The nanobody in this study covers a surface of an anti-sigma factor antagonist from an unclassified Streptomyces, made up of the N-terminal stretch, two helix ends with their adjoining loops, and the C-terminal helix. All structures and outcomes here are predictions, and none comes from a binding measurement.

Target sequence: MSSNVAQENVTDGPDGLVAVTTVTGDLDAGTAPAVYRRALQAISRSPLLVLDLAGTTFCDSSGFNALLRLRRRAEESGGHVALAGPPAQVTRLLTLTGGNVIFPVYSDVAEARAGLLSRAGT

Starting nanobody: QVQLVESGGGLVQAGGSLRLSCAASGSISNIIAMGWYRQAPGKQRELVATIFKNGKPFYADSVKGRFTISRDNAKNTVYLQMNSLKPEDTAVYYCRHSQLRGSGSVSYWGQGTQVTVSS

Here is the predicted structure of the unmutated complex.
Amino acid sequence: MSSNVAQENVTDGPDGLVAVTTVTGDLDAGTAPAVYRRALQAISRSPLLVLDLAGTTFCDSSGFNALLRLRRRAEESGGHVALAGPPAQVTRLLTLTGGNVIFPVYSDVAEARAGLLSRAGT
Amino acid sequence: QVQLVESGGGLVQAGGSLRLSCAASGSISNIIAMGWYRQAPGKQRELVATIFKNGKPFYADSVKGRFTISRDNAKNTVYLQMNSLKPEDTAVYYCRHSQLRGSGSVSYWGQGTQVTVSS
Repeated sequence: MSSNVAQENVTDGPDGLVAVTTVTGDLDAGTAPAVYRRALQAISRSPLLVLDLAGTTFCDSSGFNALLRLRRRAEESGGHVALAGPPAQVTRLLTLTGGNVIFPVYSDVAEARAGLLSRAGT
Repeated sequence: QVQLVESGGGLVQAGGSLRLSCAASGSISNIIAMGWYRQAPGKQRELVATIFKNGKPFYADSVKGRFTISRDNAKNTVYLQMNSLKPEDTAVYYCRHSQLRGSGSVSYWGQGTQVTVSS
């Protein structure tokens, strides 16, 4: 599996070709700037990013706008962002805003990672 | 097992150019992407450029318009053409190959080649 200089993806910091940024708690005006900054740093290390929303307790319009800004920045660089595991409140927000068309959404991080890797070949 | 051999690093004046090469050998299958990363002293390793299986490139904002990534599939080789080099580009540059493994991926890294840009 490994070579003289090779390392497994699972041992890298942001985890190989796909990076994951985890959101816990509320995603709103107070928390969104820190989440946005962390996600941009992840993109600087990997062109494929999963935002893990499973621990998100609430997302309002400020939180959603931060997601849109992140997507725009990533796509300007040729990168891709997927959402994993949004809870019911966030899923409802995505449906109402059309965000579920804008973002690829997956049930969990593992499916999001696989989805992004598949999209990278297209 | 995959082995990566990097070449093309060196010392260059600001405004100059270098071309990095990375040849892969061994068990090469299911390639997703090949790319270049760099690490300057005291900083975290950062992505420079990636080229995906379909030929689509991705560049860090700091190198767009100056660097070009390309690949030669017959030779399993990826290149990084670096133009208009700046002292800020000084770093060890690492080649990376990423391959699908199950539903995820595995990456192989080169040992790095030093690029030094003097003012």

Numbering is sequential along each chain, not by an antibody scheme, and substitutions are always in the binder. At the start, binder F52 and F58 in CDR2 flank target P47, while I32 in CDR1 and L100 and S105 in CDR3 meet target L117. Framework R45 and D61 form salt bridges with target D12 and R73. Each variant is built on the running best and compared with it.

The first variant, R101P with S105T in CDR3, scores below the starting design. Proline loses the arginine's faint contact with target E8, and threonine only grazes target L117, where serine sat closely. Either ring or branch may constrain the loop.

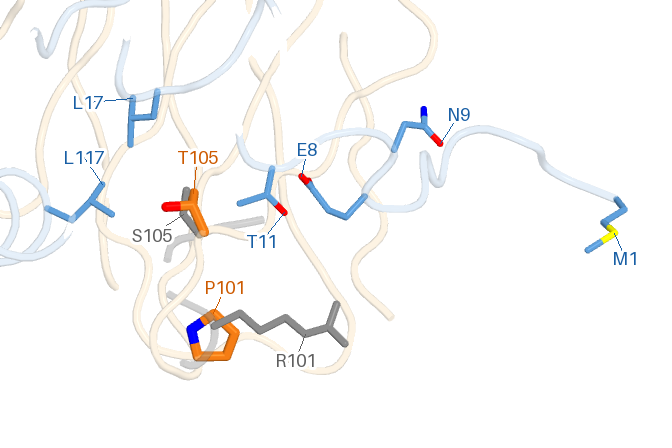
R101P and S105T near target E8 and L117, with old side chains gray, new ones orange and target residues blue. These views use one predicted model apiece and draw its polar contacts as dashes; the text counts only contacts that most of the models share.

S103R with S107A, also in CDR3, improves predicted binding and becomes the running best. S103 only brushed the target's C-terminal helix, but in a shifted pose arginine lies against target A114 and forms a salt bridge with target E111. A107 makes no lasting contact, so the arginine's reach is the likelier explanation.

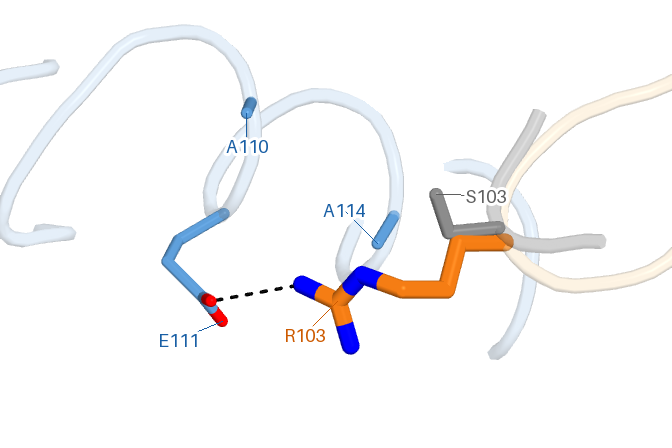
S103R beside target A110, E111 and A114.

I32P with S105L is predicted to be strongly deleterious. I32 had rested against target L17 and L117, with S105 at the edge of L117, and the variant cannot be placed reliably. Proline may distort CDR1, or leucine may crowd the patch.

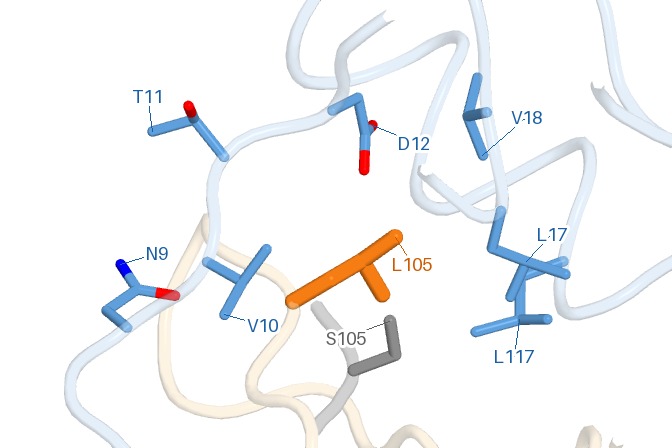
S105L near target L17 and L117.

With R103I and A107G, predicted binding is essentially unchanged, and the running best stays. Isoleucine gives up the salt bridge to target E111 but still covers target A114, while position 107 stays free. Nonpolar contact may therefore serve about as well as charge here.

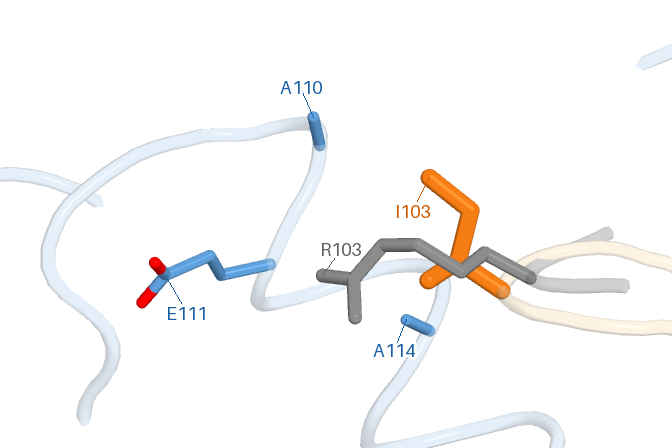
R103I beside target E111 and A114.

I32L with F52Y scores far below the running best. No dependable complex emerges, where I32 had met target L17 and L117 and F52 had met target P47 and A120. Even an altered branch or an added hydroxyl may misfit such nonpolar sites.

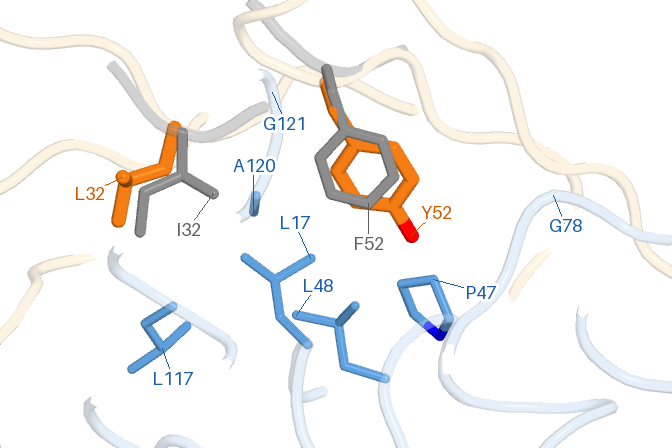
I32L and F52Y laid onto the earlier pose, near target L17, P47, L117 and A120.

The pair I32V and F58I underperforms badly in silico. Its placement is uncertain, but both side chains shrink, which could loosen the hold of position 32 on target L17 and L117 and of position 58 on target S46, P47 and S77.

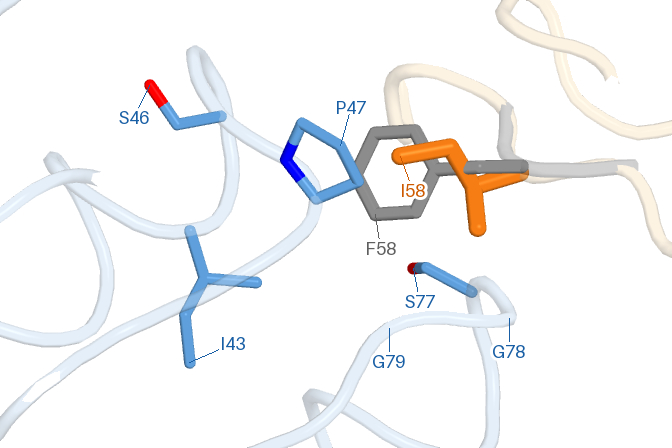
F58I laid onto the earlier pose, near target S46, P47 and S77.

R103G with G104N greatly reduces predicted binding. Position 103 loses both target E111 and A114, position 104 no longer brushes target L117, and binder L100 leaves L117 too. CDR3 appears to release the helix, through either the missing side chain or the loss of glycine's flexibility at 104.

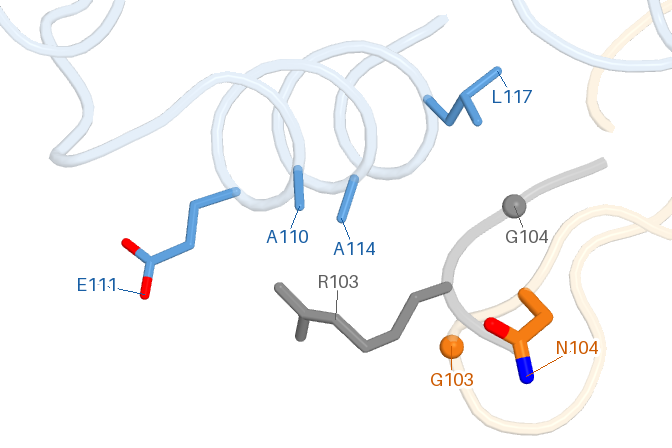
R103G and G104N near target E111, A114 and L117.

N54S in CDR2 with S98I in CDR3 is computed to be highly unfavorable. N54 had lain against target G121 and S98 had skimmed target L17. Without a trustworthy model of the variant, the contacts cannot explain the loss.

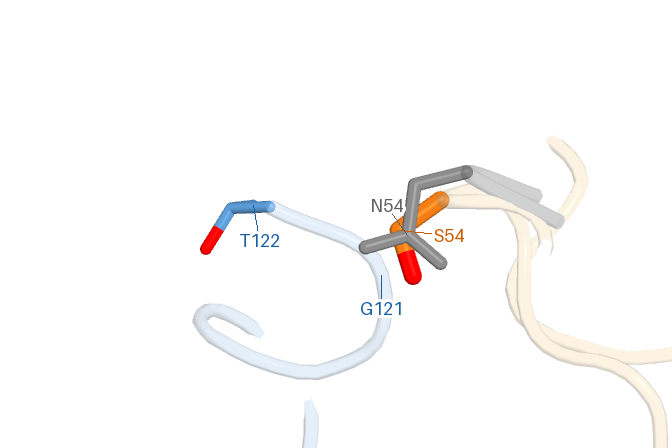
N54S laid onto the earlier pose, near target G121 and T122.

For K53I with N54Y, predicted binding is reduced. Both CDR2 residues leave target G121 as the nanobody adopts a different pose, with tyrosine against target S61 and N65. The more hydrophobic loop may suit the target's polar C-terminal tail poorly.

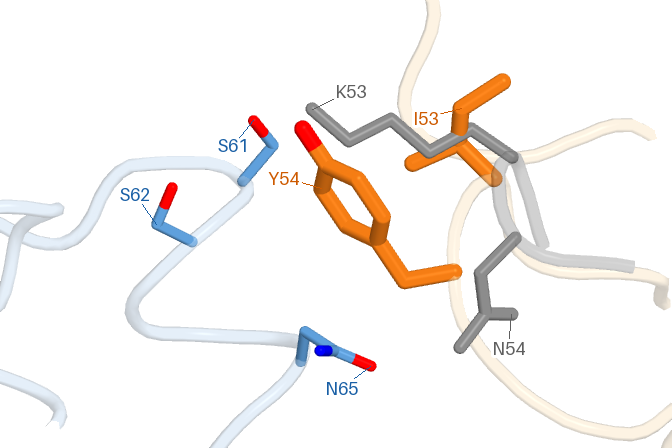
K53I and N54Y near target S61, S62 and N65, with the old binder laid onto the new pose.

S98T with S105G scores far below the running best. The serines had only light contact with target L17 and L117, respectively, yet no convincing pose remains. They may matter more for the shape of CDR3 than for direct contact.

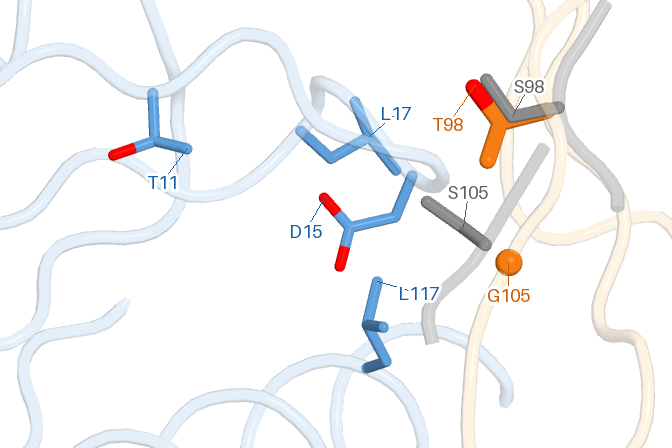
S98T and S105G near target L17 and L117.

P57R in CDR2 with Q99R in CDR3 outperforms the running best by a wide margin in silico and replaces it. Like the proline, R57 only grazes target S77 and G78, and position 99 still has no stable partner. The pose shifts, bringing binder A33 against target L17 and letting binder Y37 hydrogen-bond to the backbone of target R45. The benefit seems indirect, perhaps through loop shape or overall charge, and cannot be assigned to either arginine.

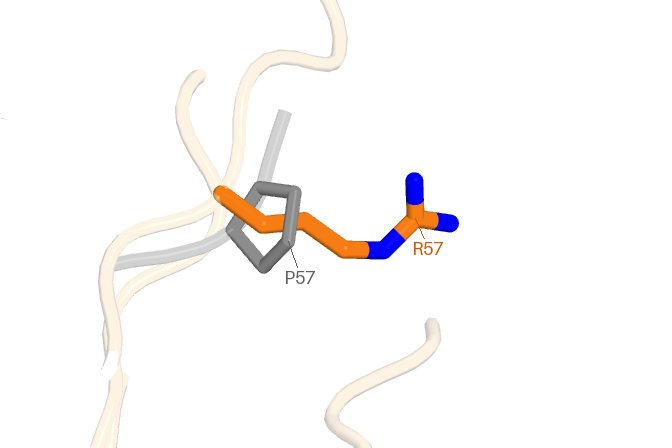
P57R, with no target residue close enough to be drawn.

F52Y with N54K is predicted to be severely deleterious. In the running best, F52 fits against target P47, L48 and A120, and N54 hydrogen-bonds to the backbone of target R119 and A120. The variant has no reliable pose, perhaps because long, flexible lysine cannot reproduce those bonds or because the hydroxyl fits poorly.

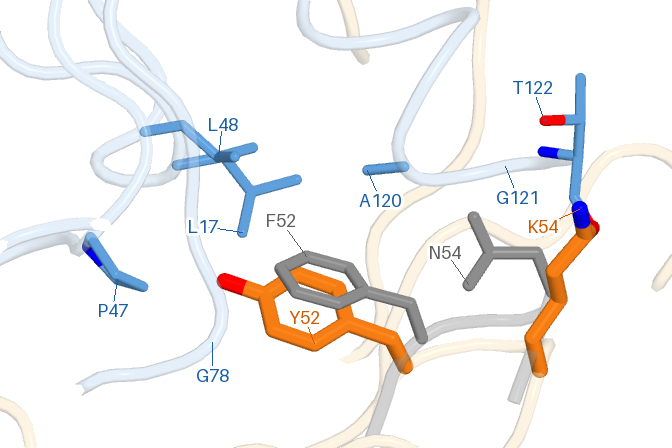
F52Y and N54K near target P47, L48, A120 and T122.

A107S with Y108L is computed to be favorable and is carried forward, restoring the original serine at 107. A107 had skimmed target Q7, E8 and N9, and Y108 had rested on target A6. Neither replacement keeps a lasting contact, so the contacts leave this gain unexplained.

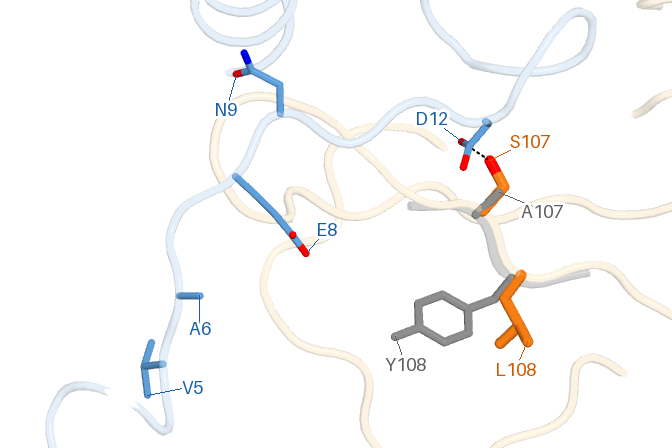
A107S and Y108L near target A6, E8 and N9.

F58Y with R103L underperforms in silico. Tyrosine keeps the ring's contacts with target P47 and S77 to G79 and adds a hydrogen bond to the backbone of target I43. Leucine retains target A114 but not the salt bridge to target E111, and binder R45 loses its own with target D15. Since isoleucine was tolerated at 103, the missing charge there may not be the whole cause.

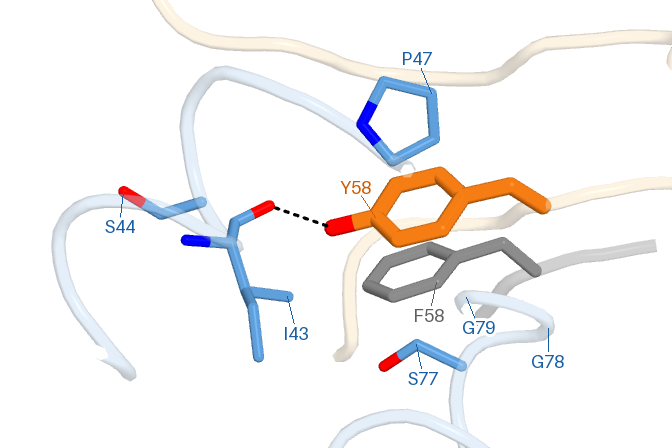
F58Y beside target I43, P47 and S77 to G79.

G102Y with S105M sharply reduces predicted binding. Tyrosine finds no partner, while methionine reaches target L17 as well as L117. However, binder A33 leaves L17, and binder Y37 and L47 lose hydrogen bonds to the backbone of target R45 and S44. Added bulk may tilt the nanobody away from contacts worth more than those gained.

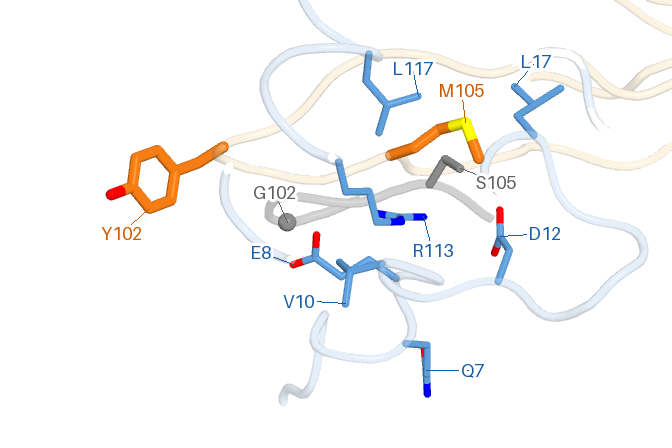
G102Y and S105M near target E8, L17 and L117.

N54R with F58L is computed to be very unfavorable. No credible pose survives the replacement of the asparagine bonded to the target's tail and the ring spread over target I43, P47 and S77 to G79. Leucine is hydrophobic, but may lack the flat face this shallow surface needs.

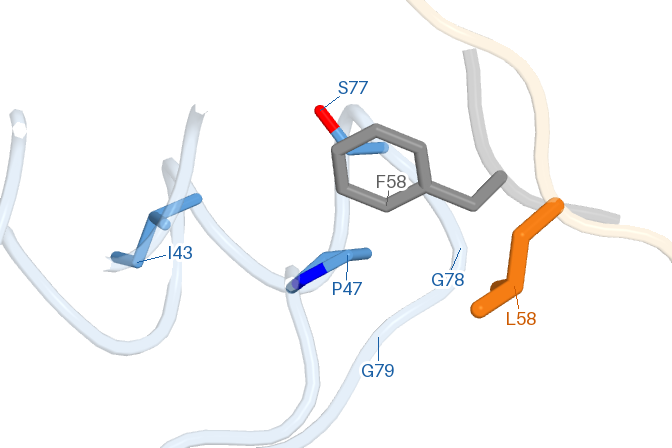
F58L near target I43, P47 and S77 to G79.

I32W with F58M scores far below the running best, and its position on the target is unresolved. Tryptophan may be too large where I32 now meets target A120, and flexible methionine may be a poor stand-in for the ring against target P47.

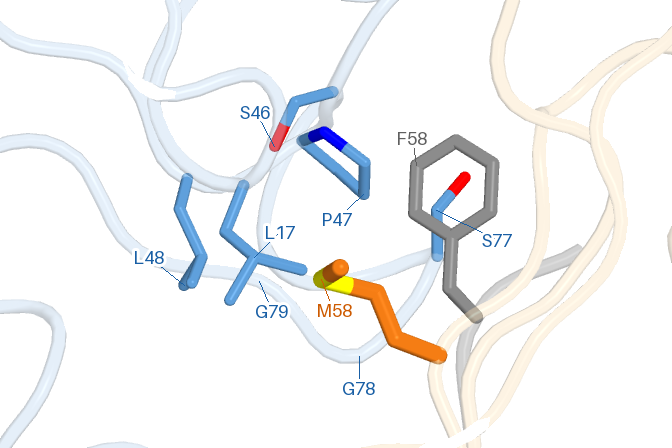
F58M near target P47 and S77 to G79.

N54D with S105F is predicted to be strongly deleterious, with no dependable pose. Aspartate lacks the side-chain hydrogen-bond donor that asparagine can offer to the backbone of target R119 and A120, and phenylalanine may overfill the space where serine meets target L117.

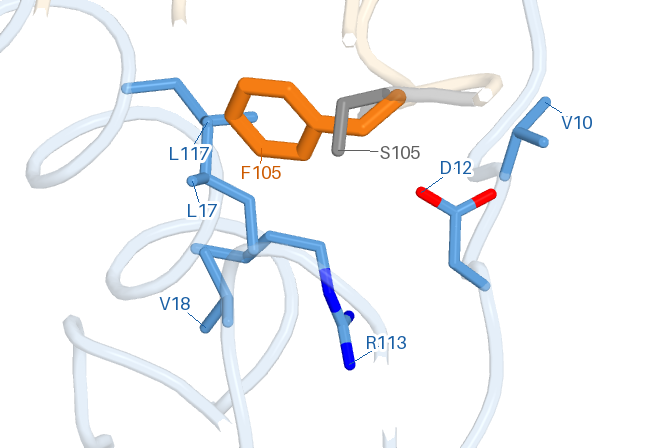
S105F laid onto the earlier pose, near target L17 and L117.

The overall best carries P57R, Q99R, S103R and Y108L. It scores far above the start, and its interface is predicted with confidence.

Final nanobody: QVQLVESGGGLVQAGGSLRLSCAASGSISNIIAMGWYRQAPGKQRELVATIFKNGKRFYADSVKGRFTISRDNAKNTVYLQMNSLKPEDTAVYYCRHSRLRGRGSVSLWGQGTQVTVSS

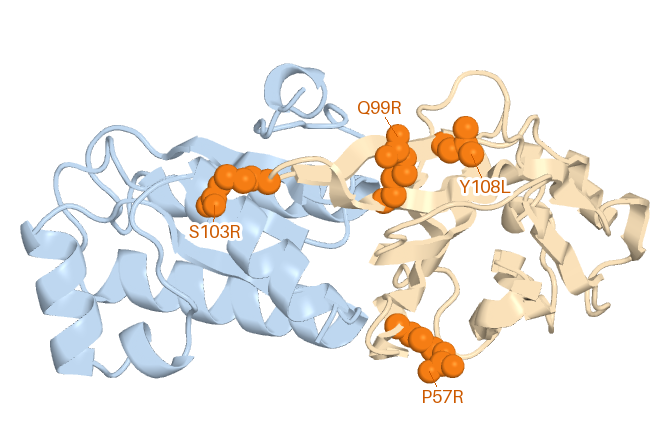
The final complex, with the target pale blue, the binder pale orange and side chains that differ from the start as orange spheres.

The predictions favor keeping the binder's core contacts: F52 and F58 around target P47, I32 against target A120, and N54 hydrogen-bonded to the target's tail. CDR3 is best served by L100 and a small serine at 105 against target L117, and by a side chain at 103 that reaches target A114, such as arginine, which also pairs with target E111. In the final model, binder R45, D61 and R101 add salt bridges to target D15, R73 and E8. Arginines at 57 and 99 are favored as a pair, as are S107 and L108, despite making little direct contact. The predictions argue against bulk at 105, glycines swapped in or out of the CDR3 tip, and replacing I32, F52, N54 or F58. Because substitutions came in pairs, these preferences are inferences rather than isolated effects.